The target is a RelE/ParE family toxin of a type II toxin-antitoxin system from Corynebacterium variabile.

Target sequence: MRFAQQDLKEYWLGGRLPRRVPPELRKRLSMKLATLAAVTSLEQLRIPPSNNLEKLRGDWDGYFSIRANQKYRIVFRWTEEGADDVDIIDYH

Starting minibinder sequence: SVNVNLLDNFSPEERLIMHNFLIDAKTGKGLSESQKRKIKALNKRFKEILAKTLHLLEHGDERTPEFAKEFKSLVAQLKSILKQYEAVKAQ

A model of the two together, with the target as the first chain:
């Protein structure tokens, strides 16, 4: 799994929560990142349905997302090596 | 006491091991066929435990002793998988 931004990569490897991420999302971000890193196909991300796996359009064409909450999404490209350009964004 | 933030339950060393494990489970790059097979089986178990952990965090009552016991058990199982991965990589 590869990250779009250094602050999220550092969090994944033992650093602090990126300041741009609301603290209440820490628990869910951790679980979703671990799940995203572990899955071997996009279809596995449809469970649980609350992930709301979507293919994005417009400025995010070629990306997929899963929800972290009503406002934030984890966005990524999907390659043969798994998730790439992983980031968390405000996408209300 | 239970820290419900999953990654906070893993040291930086354990997080690096987990990172490498999850890459190896997807790519198998530079691994023997025996190592690939073992690591794929470990990843299947890892995903099952993560699903149980997510379910517990979404539906459980964090204030109860039962929650703390189950969450600690799930984290210990994830760590056990990482130790088994290290043993596979050492062979």
């Amino acid at each position: 799994m590869r990250f779009a931004q250094q602050d999220l990569k550092e969090y994944w490897l033992g650093g602090r929560l990126p300041r741009r991420v609301p603290p209440e999302l820490r628990k869910r971000l951790s679980m979703k990142l671990a799940t995203l890193a572990a899955v071997t196909s996009l279809e596995q991300l449809r469970i649980p349905p609350s992930n709301n796996l979507e293919k994005l359009r417009g400025d995010w064409d070629g990306y997929f997302s899963i929800r972290a909450n009503q406002k934030y999404r984890i966005v990524f490209r999907w390659t043969e090596e798994g998730a790439d350009d992983v980031d968390i964004i405000d996408y209300h | 006491s239970v820290n419900v933030n999953l990654l906070d339950n893993f040291s930086p060393e354990e997080r690096l091991i987990m990172h490498n494990f999850l890459i190896d489970a997807k790519t198998g790059k530079g691994l023997s066929e025996s190592q690939k097979r073992k690591i794929k089986a470990l990843n299947k178990r890892f995903k099952e435990i993560l699903a149980k952990t997510l379910h517990l965090l979404e539906h459980g009552d964090e204030r109860t002793p039962e929650f703390a016991k189950e969450f600690k058990s799930l984290v210990a199982q994830l760590k056990s998988i990482l130790k088994q991965y290290e043993a596979v990589k050492a062979q």

All structures and binding outcomes described here were computed, and none was measured in an experiment.

The first variant carried Pro12→Leu in helix 1 of the binder, where proline had only grazed target Leu13. The predicted effect was strongly negative, and the starting design remained the parent. The variant could not be placed on the target with confidence. So slight an original contact did not explain the loss, although a branched, hydrophobic side chain may have been a poor match for this spot.

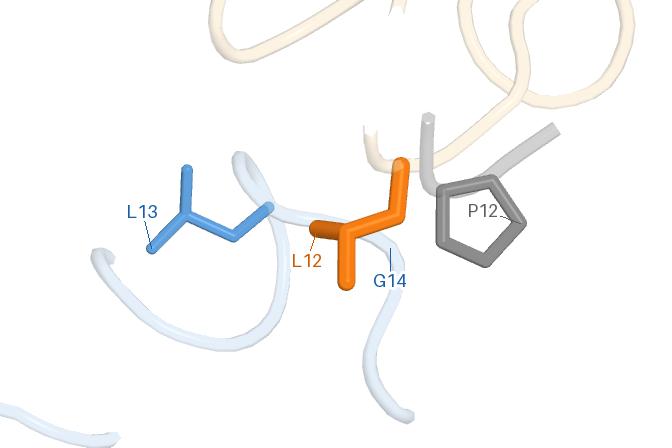
Pro12→Leu is shown with the old side chain in gray, the new one in orange, and target Leu13 and Gly14 in blue. These views use one predicted model apiece and draw its polar contacts as dashes; the text goes by what most predictions agree on, which may be fewer bonds.

Leu7→Phe altered a residue in the binder's N-terminal loop that lay against target Tyr11, Trp12 and Ser30. This change had a large negative predicted effect and was dropped. No reliable complex emerged. Phenylalanine preserved the hydrophobic character, so its larger, flat ring probably fitted poorly in the space leucine had occupied.

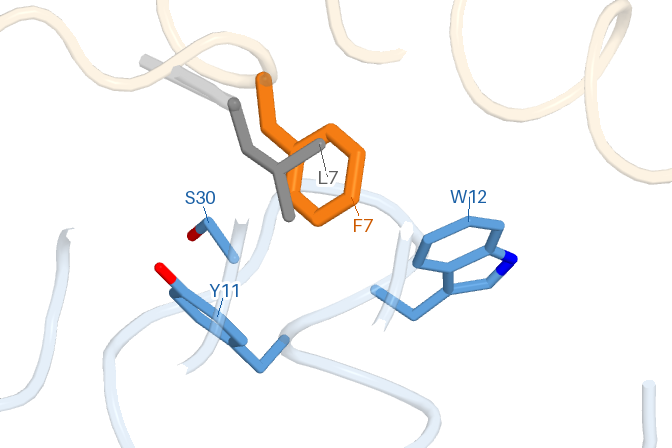
Leu7→Phe is shown beside target Tyr11, Trp12 and Ser30.

In helix 1, Leu22→Met replaced a side chain that rested on target Trp12, Ala37 and Ala38. The predicted effect was sharply negative, leaving the parent in place. The variant's position on the target was uncertain. Methionine is similar in volume but unbranched and more flexible, and may have filled this nonpolar patch less snugly.

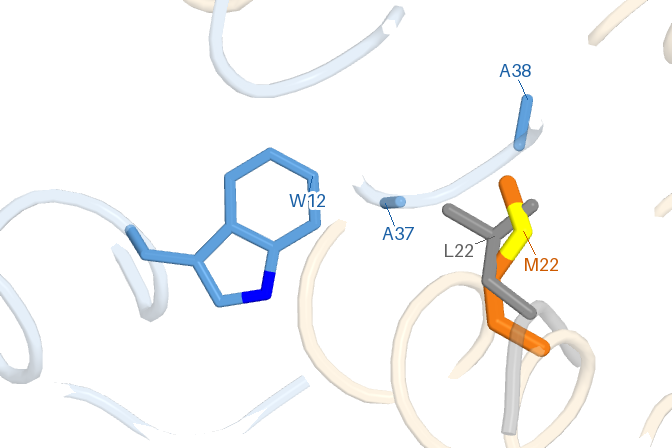
Leu22→Met appears with target Trp12, Ala37 and Ala38.

Leu50→Gln changed a helix 2 residue in contact with target Ala34. Its predicted effect was strongly negative, and leucine was retained. No dependable binding mode was found, plausibly because a polar amide had been set against a methyl group that could offer it no hydrogen bond.

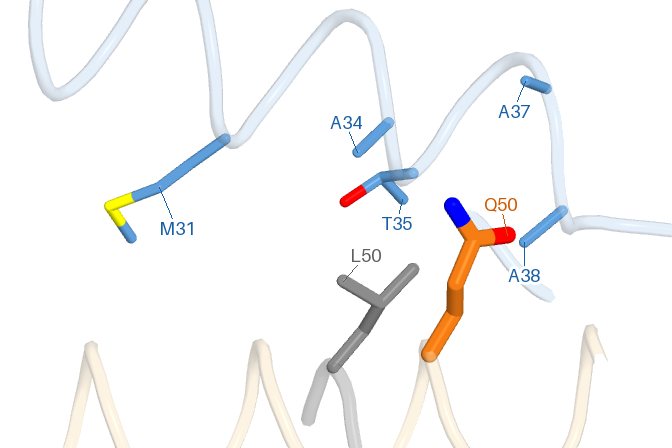
Target Met31, Ala34, Thr35, Ala37 and Ala38 are drawn around Leu50→Gln.

Leu7→Lys returned to the loop leucine that touched target Tyr11, Trp12 and Ser30. The predicted effect was negative by a wide margin, so the change was discarded. The complex could not be modelled reliably. Lysine would likely have paid a cost for withdrawing its charge from water while failing to reproduce leucine's compact packing.

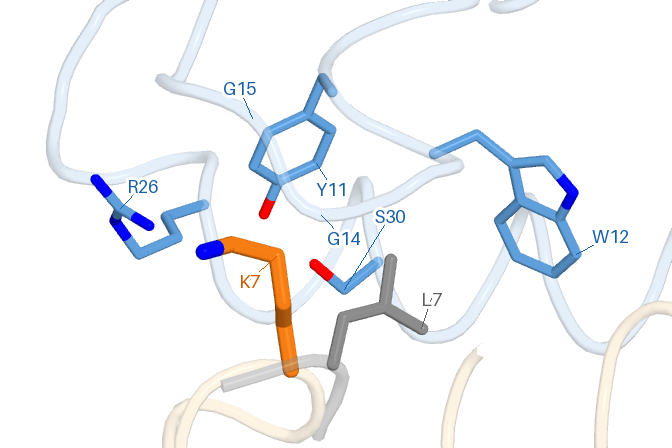
Leu7→Lys is shown among target Tyr11, Trp12, Gly14, Gly15, Arg26 and Ser30.

Leu7→Met put an uncharged, flexible chain in place of the same leucine, beside target Tyr11, Trp12 and Ser30. A strongly negative predicted effect followed, and the parent stood. The variant had no well-defined placement, which suggested that similar size and hydrophobicity were insufficient here without leucine's branched shape.

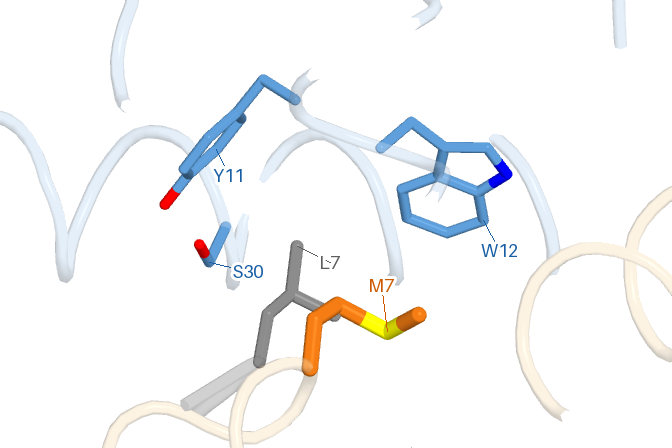
This view shows Leu7→Met with target Tyr11, Trp12 and Ser30.

Leu50→Trp introduced a large aromatic group where the helix 2 leucine met target Ala34. The predicted effect was heavily negative, and the change was not kept. No trustworthy arrangement of the two chains was obtained. The indole ring was probably too bulky to let the binder helix lie close to the target helix.

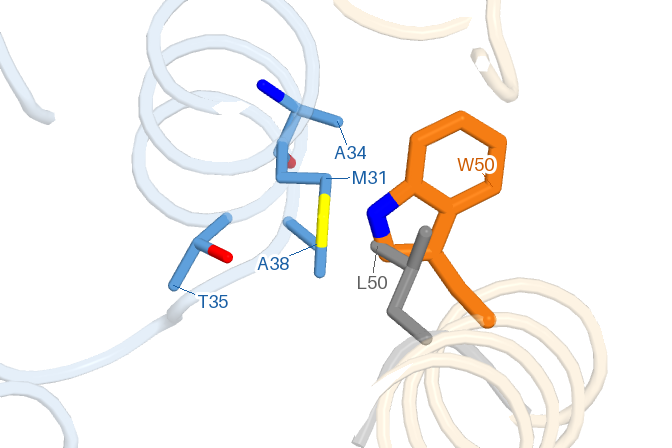
Leu50→Trp is drawn with target Met31, Ala34, Thr35 and Ala38.

Asn5→Tyr replaced a residue of the N-terminal loop that contacted target Arg26 and Lys27 and hydrogen-bonded to the backbone of the latter. The variant was set aside after a strongly negative predicted effect. Its docking was uncertain, perhaps because the large ring kept the loop from settling against the target.

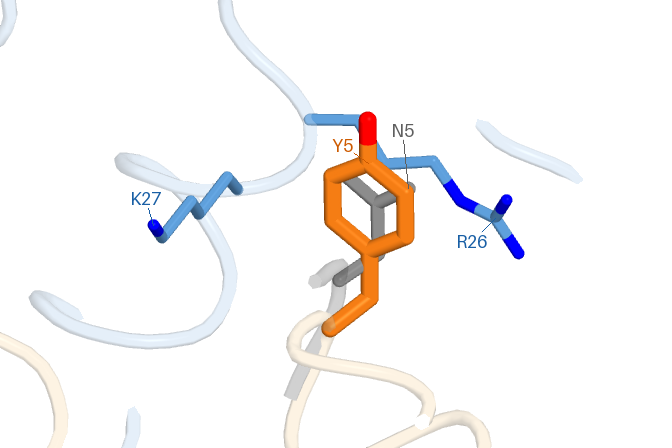
Asn5→Tyr appears next to target Arg26 and Lys27.

Asn5→Ser shortened the same loop residue, which lay against target Arg26 and Lys27 and bonded to the Lys27 backbone. The predicted effect was strongly positive, and this variant became the parent. Ser5 retained only the contact with target Arg26, but the backbones of binder Leu6 and Leu7 gained hydrogen bonds to target Ser30, and binder Glu58 gained one to target Ser50. The smaller side chain probably let the loop seat itself better, trading a bond of its own for bonds made by its neighbours.

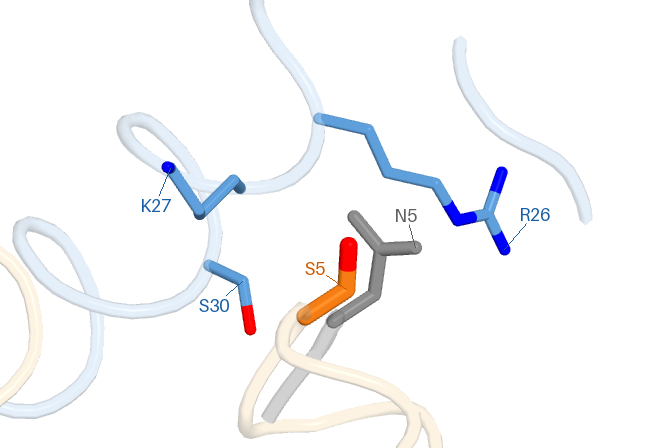
Asn5→Ser is shown with target Arg26, Lys27 and Ser30.

On the Ser5 parent, Leu16→Gln changed a helix 1 residue that had no consistent contact with the target. The predicted effect was essentially neutral, and the change was not carried forward. Gln16 brushed target Leu13, and binder Lys29 formed a salt bridge with target Glu81. These additions may have been too peripheral or too exposed to water to contribute much.

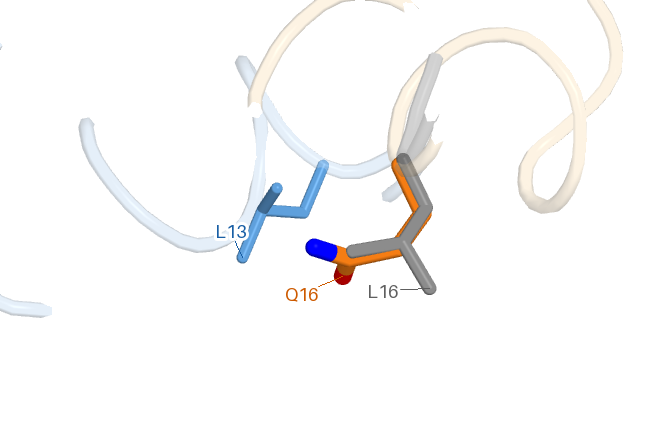
Leu16→Gln is drawn beside target Leu13.

Leu6→Met altered a loop residue whose side chain touched target Met31 and whose backbone bonded to target Ser30. With a roughly neutral predicted effect, the parent stayed as it was. Met6 preserved both interactions. The tolerance probably arose because the hydrogen bond used the main chain and either nonpolar side chain could cover the target methionine.

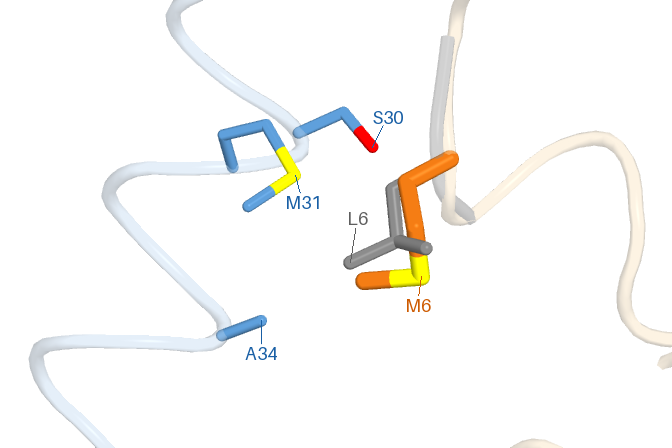
Leu6→Met appears with target Ser30, Met31 and Ala34.

Glu62→Lys reversed the charge of a binder loop residue, beyond helix 2, that formed a salt bridge with target Lys27. The predicted effect was strongly negative, and glutamate was kept. The variant could not be positioned with any certainty. The likely cause was that an attraction had been replaced by repulsion between two lysines.

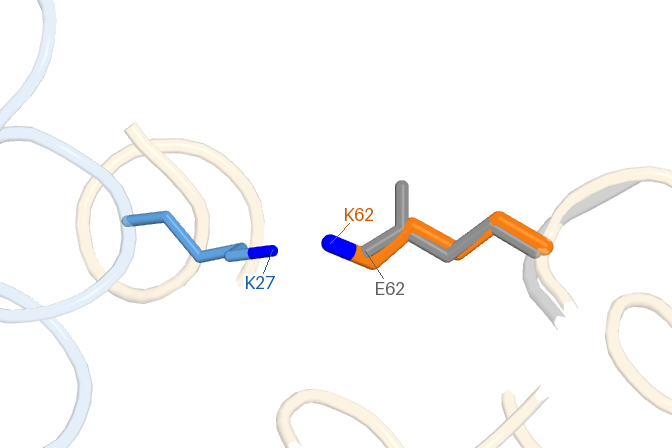
Glu62→Lys is shown near target Lys27, with the variant superimposed on the parent's pose.

Leu7→Ile substituted an isomer for the leucine that contacted target Tyr11, Trp12 and Ser30 and now also bonded to Ser30 through its backbone. The change was rejected, its predicted effect being large and negative. No convincing complex was modelled. Moving the branch next to the main chain may have both altered the packing and disturbed the loop's conformation.

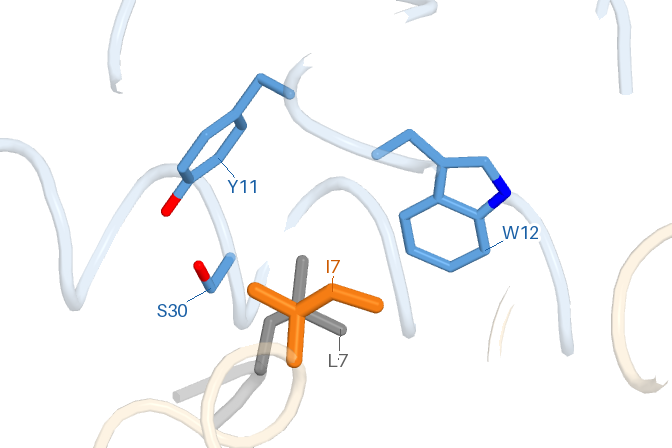
Target Tyr11, Trp12 and Ser30 are drawn around Leu7→Ile.

Leu7→Tyr placed a phenol ring at that loop position, where leucine met target Tyr11, Trp12 and Ser30. Again the predicted effect was strongly negative, and the parent was unchanged. The binding mode was unresolved. As with phenylalanine, the ring probably did not fit, and the target's nearby aromatic residues apparently offered no compensating stacking.

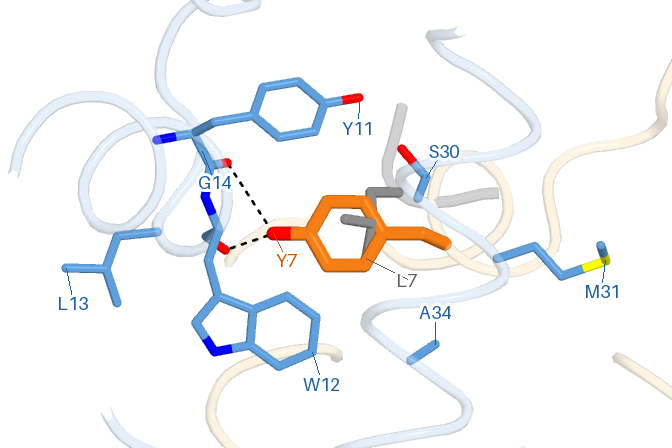
Leu7→Tyr is shown among target Tyr11, Trp12, Leu13, Gly14, Ser30, Met31 and Ala34.

Pro12→Lys replaced the helix 1 proline that made glancing contact with target Leu13. The predicted effect was positive, and the new parent carried both Ser5 and Lys12. The lysine lay against target Gly14. Its slender chain could plausibly reach that surface while leaving its charged tip in water, an option leucine lacked. The leucine variant had been made before Ser5 was present, however, so the two were not strictly comparable.

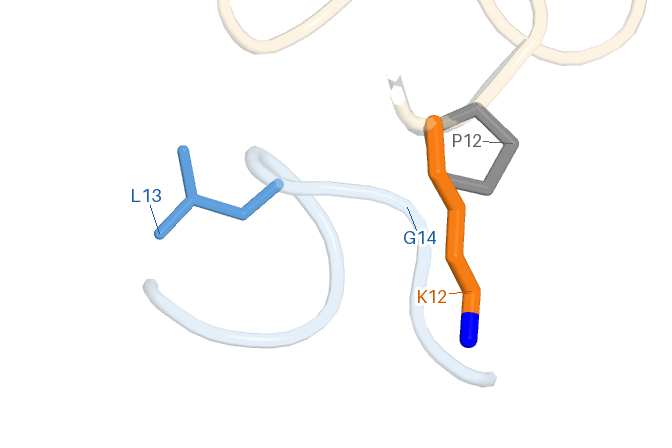
Pro12→Lys appears beside target Leu13 and Gly14.

Glu62→Arg exchanged the loop glutamate paired with target Lys27 for a guanidinium-bearing side chain. This gave a sharply negative predicted effect and was not adopted. The variant found no reliable position on the target. Its agreement with the lysine result supported the inference that this site favored a negative charge, although loss of the bridge and added repulsion could not be separated.

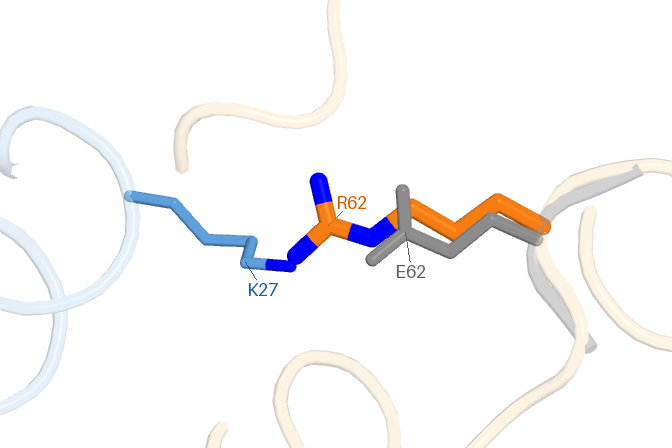
Glu62→Arg is drawn with target Lys27, the variant being overlaid on the parent's pose.

Leu54→Arg changed a helix 2 residue that sat against target Met31 and Pro48. The predicted effect was positive, and Arg54 joined Ser5 and Lys12 in the parent. Arginine kept both contacts and formed no new salt bridge or hydrogen bond, while binder Leu7 lost its contact with target Tyr11. The aliphatic part of arginine may have stood in for leucine, but the contacts did not account for the gain.

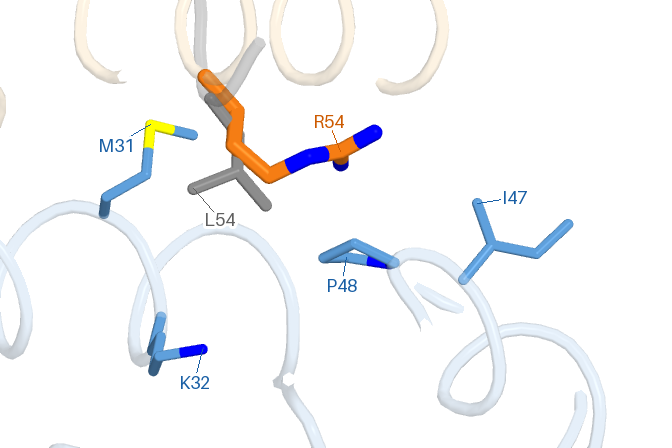
Leu54→Arg is shown with target Met31, Lys32, Ile47 and Pro48.

Arg15→Leu removed a helix 1 arginine that hydrogen-bonded to the backbone of target Tyr11 and ran alongside target Leu13 and Gly14. The predicted effect was strongly negative, so arginine stayed. No secure placement was obtained. Leucine's side chain could neither donate that hydrogen bond nor match arginine's reach, which probably cost the binder an anchor.

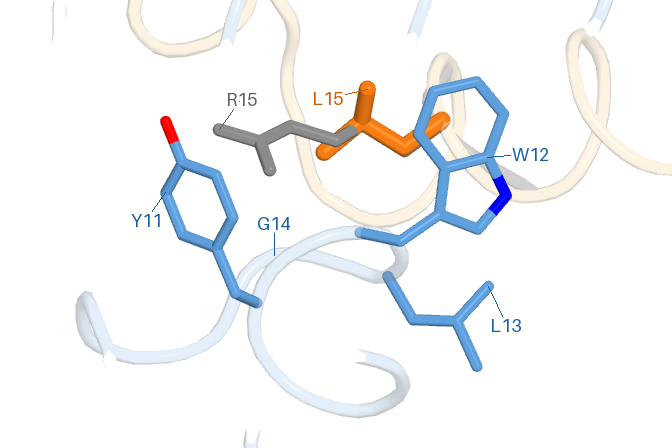
Arg15→Leu is shown with target Tyr11, Trp12, Leu13 and Gly14, with the variant superimposed on the parent's pose.

Leu50→Phe enlarged the helix 2 residue that, in this parent, touched target Met31 and Ala34. Its predicted effect was large and negative, and the parent was retained. Phe50 kept those contacts and also reached target Thr35. Elsewhere, however, binder Met18 lost contact with target Trp12, binder Lys26 with target Glu81, and binder Asn43 no longer bonded to the backbone of target Ala38. The ring probably acted as a wedge, adding local contact at the expense of the wider interface.

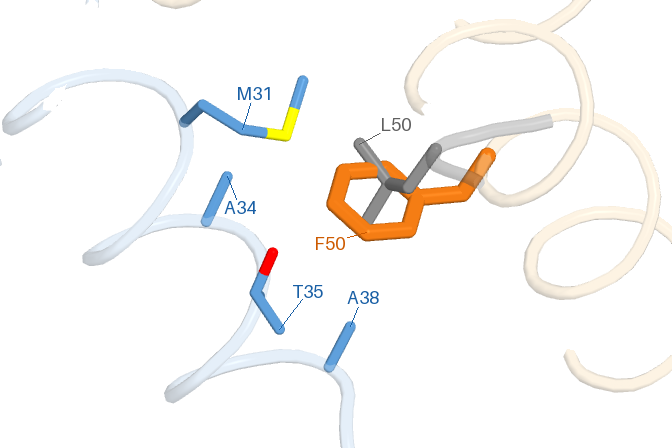
Leu50→Phe is drawn with target Met31, Ala34, Thr35 and Ala38.

The best design overall carried Asn5→Ser + Pro12→Lys + Leu54→Arg. Relative to the starting design, the combined predicted effect was strongly positive, and the interface was modelled with confidence.

Final sequence: SVNVSLLDNFSKEERLIMHNFLIDAKTGKGLSESQKRKIKALNKRFKEILAKTRHLLEHGDERTPEFAKEFKSLVAQLKSILKQYEAVKAQ

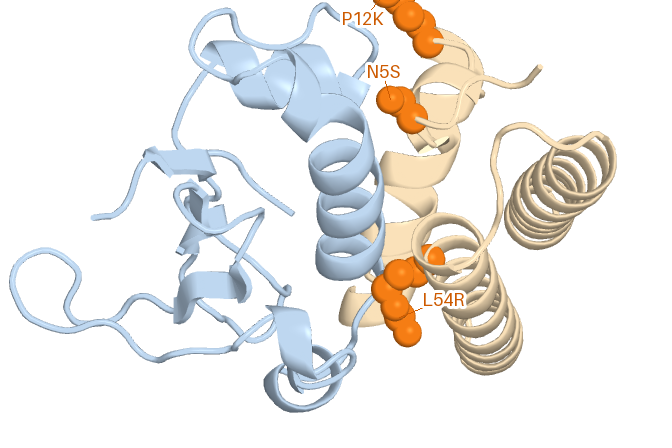
The whole final complex is shown with the target in pale blue, the binder in pale orange, and the side chains that differ from the start as orange spheres.

Taken together, the predictions favored a binder that covered the target's nonpolar surface around Trp12, Met31, Ala34, Ala37 and Ala38 with closely fitting leucines. Binder Leu7 was preferred to phenylalanine, tyrosine, methionine, isoleucine and lysine, Leu22 to methionine, and Leu50 to glutamine, phenylalanine and tryptophan. Around this core, they favored arginine at binder position 15 to reach the backbone of target Tyr11, and an acidic residue at position 62 opposite target Lys27. Other polar links in the final model were never varied, so their importance remained untested. These joined binder Asp8 to target Arg26, binder His19 to target Trp12, and binder Lys26, Asn43 and Lys47 to the target stretch from Ala37 to Gln44.

The largest predicted gain came with a small serine at binder position 5, accompanied by hydrogen bonds from the loop backbone to target Ser30. Long, basic side chains were favored at positions 12 and 54, while methionine at 6 and glutamine at 16 were merely tolerated. The predictions argued against aromatic bulk at binder positions 5, 7 and 50, leucine at 12 or 15, a positive charge at 62, and even seemingly conservative replacements of the core leucines.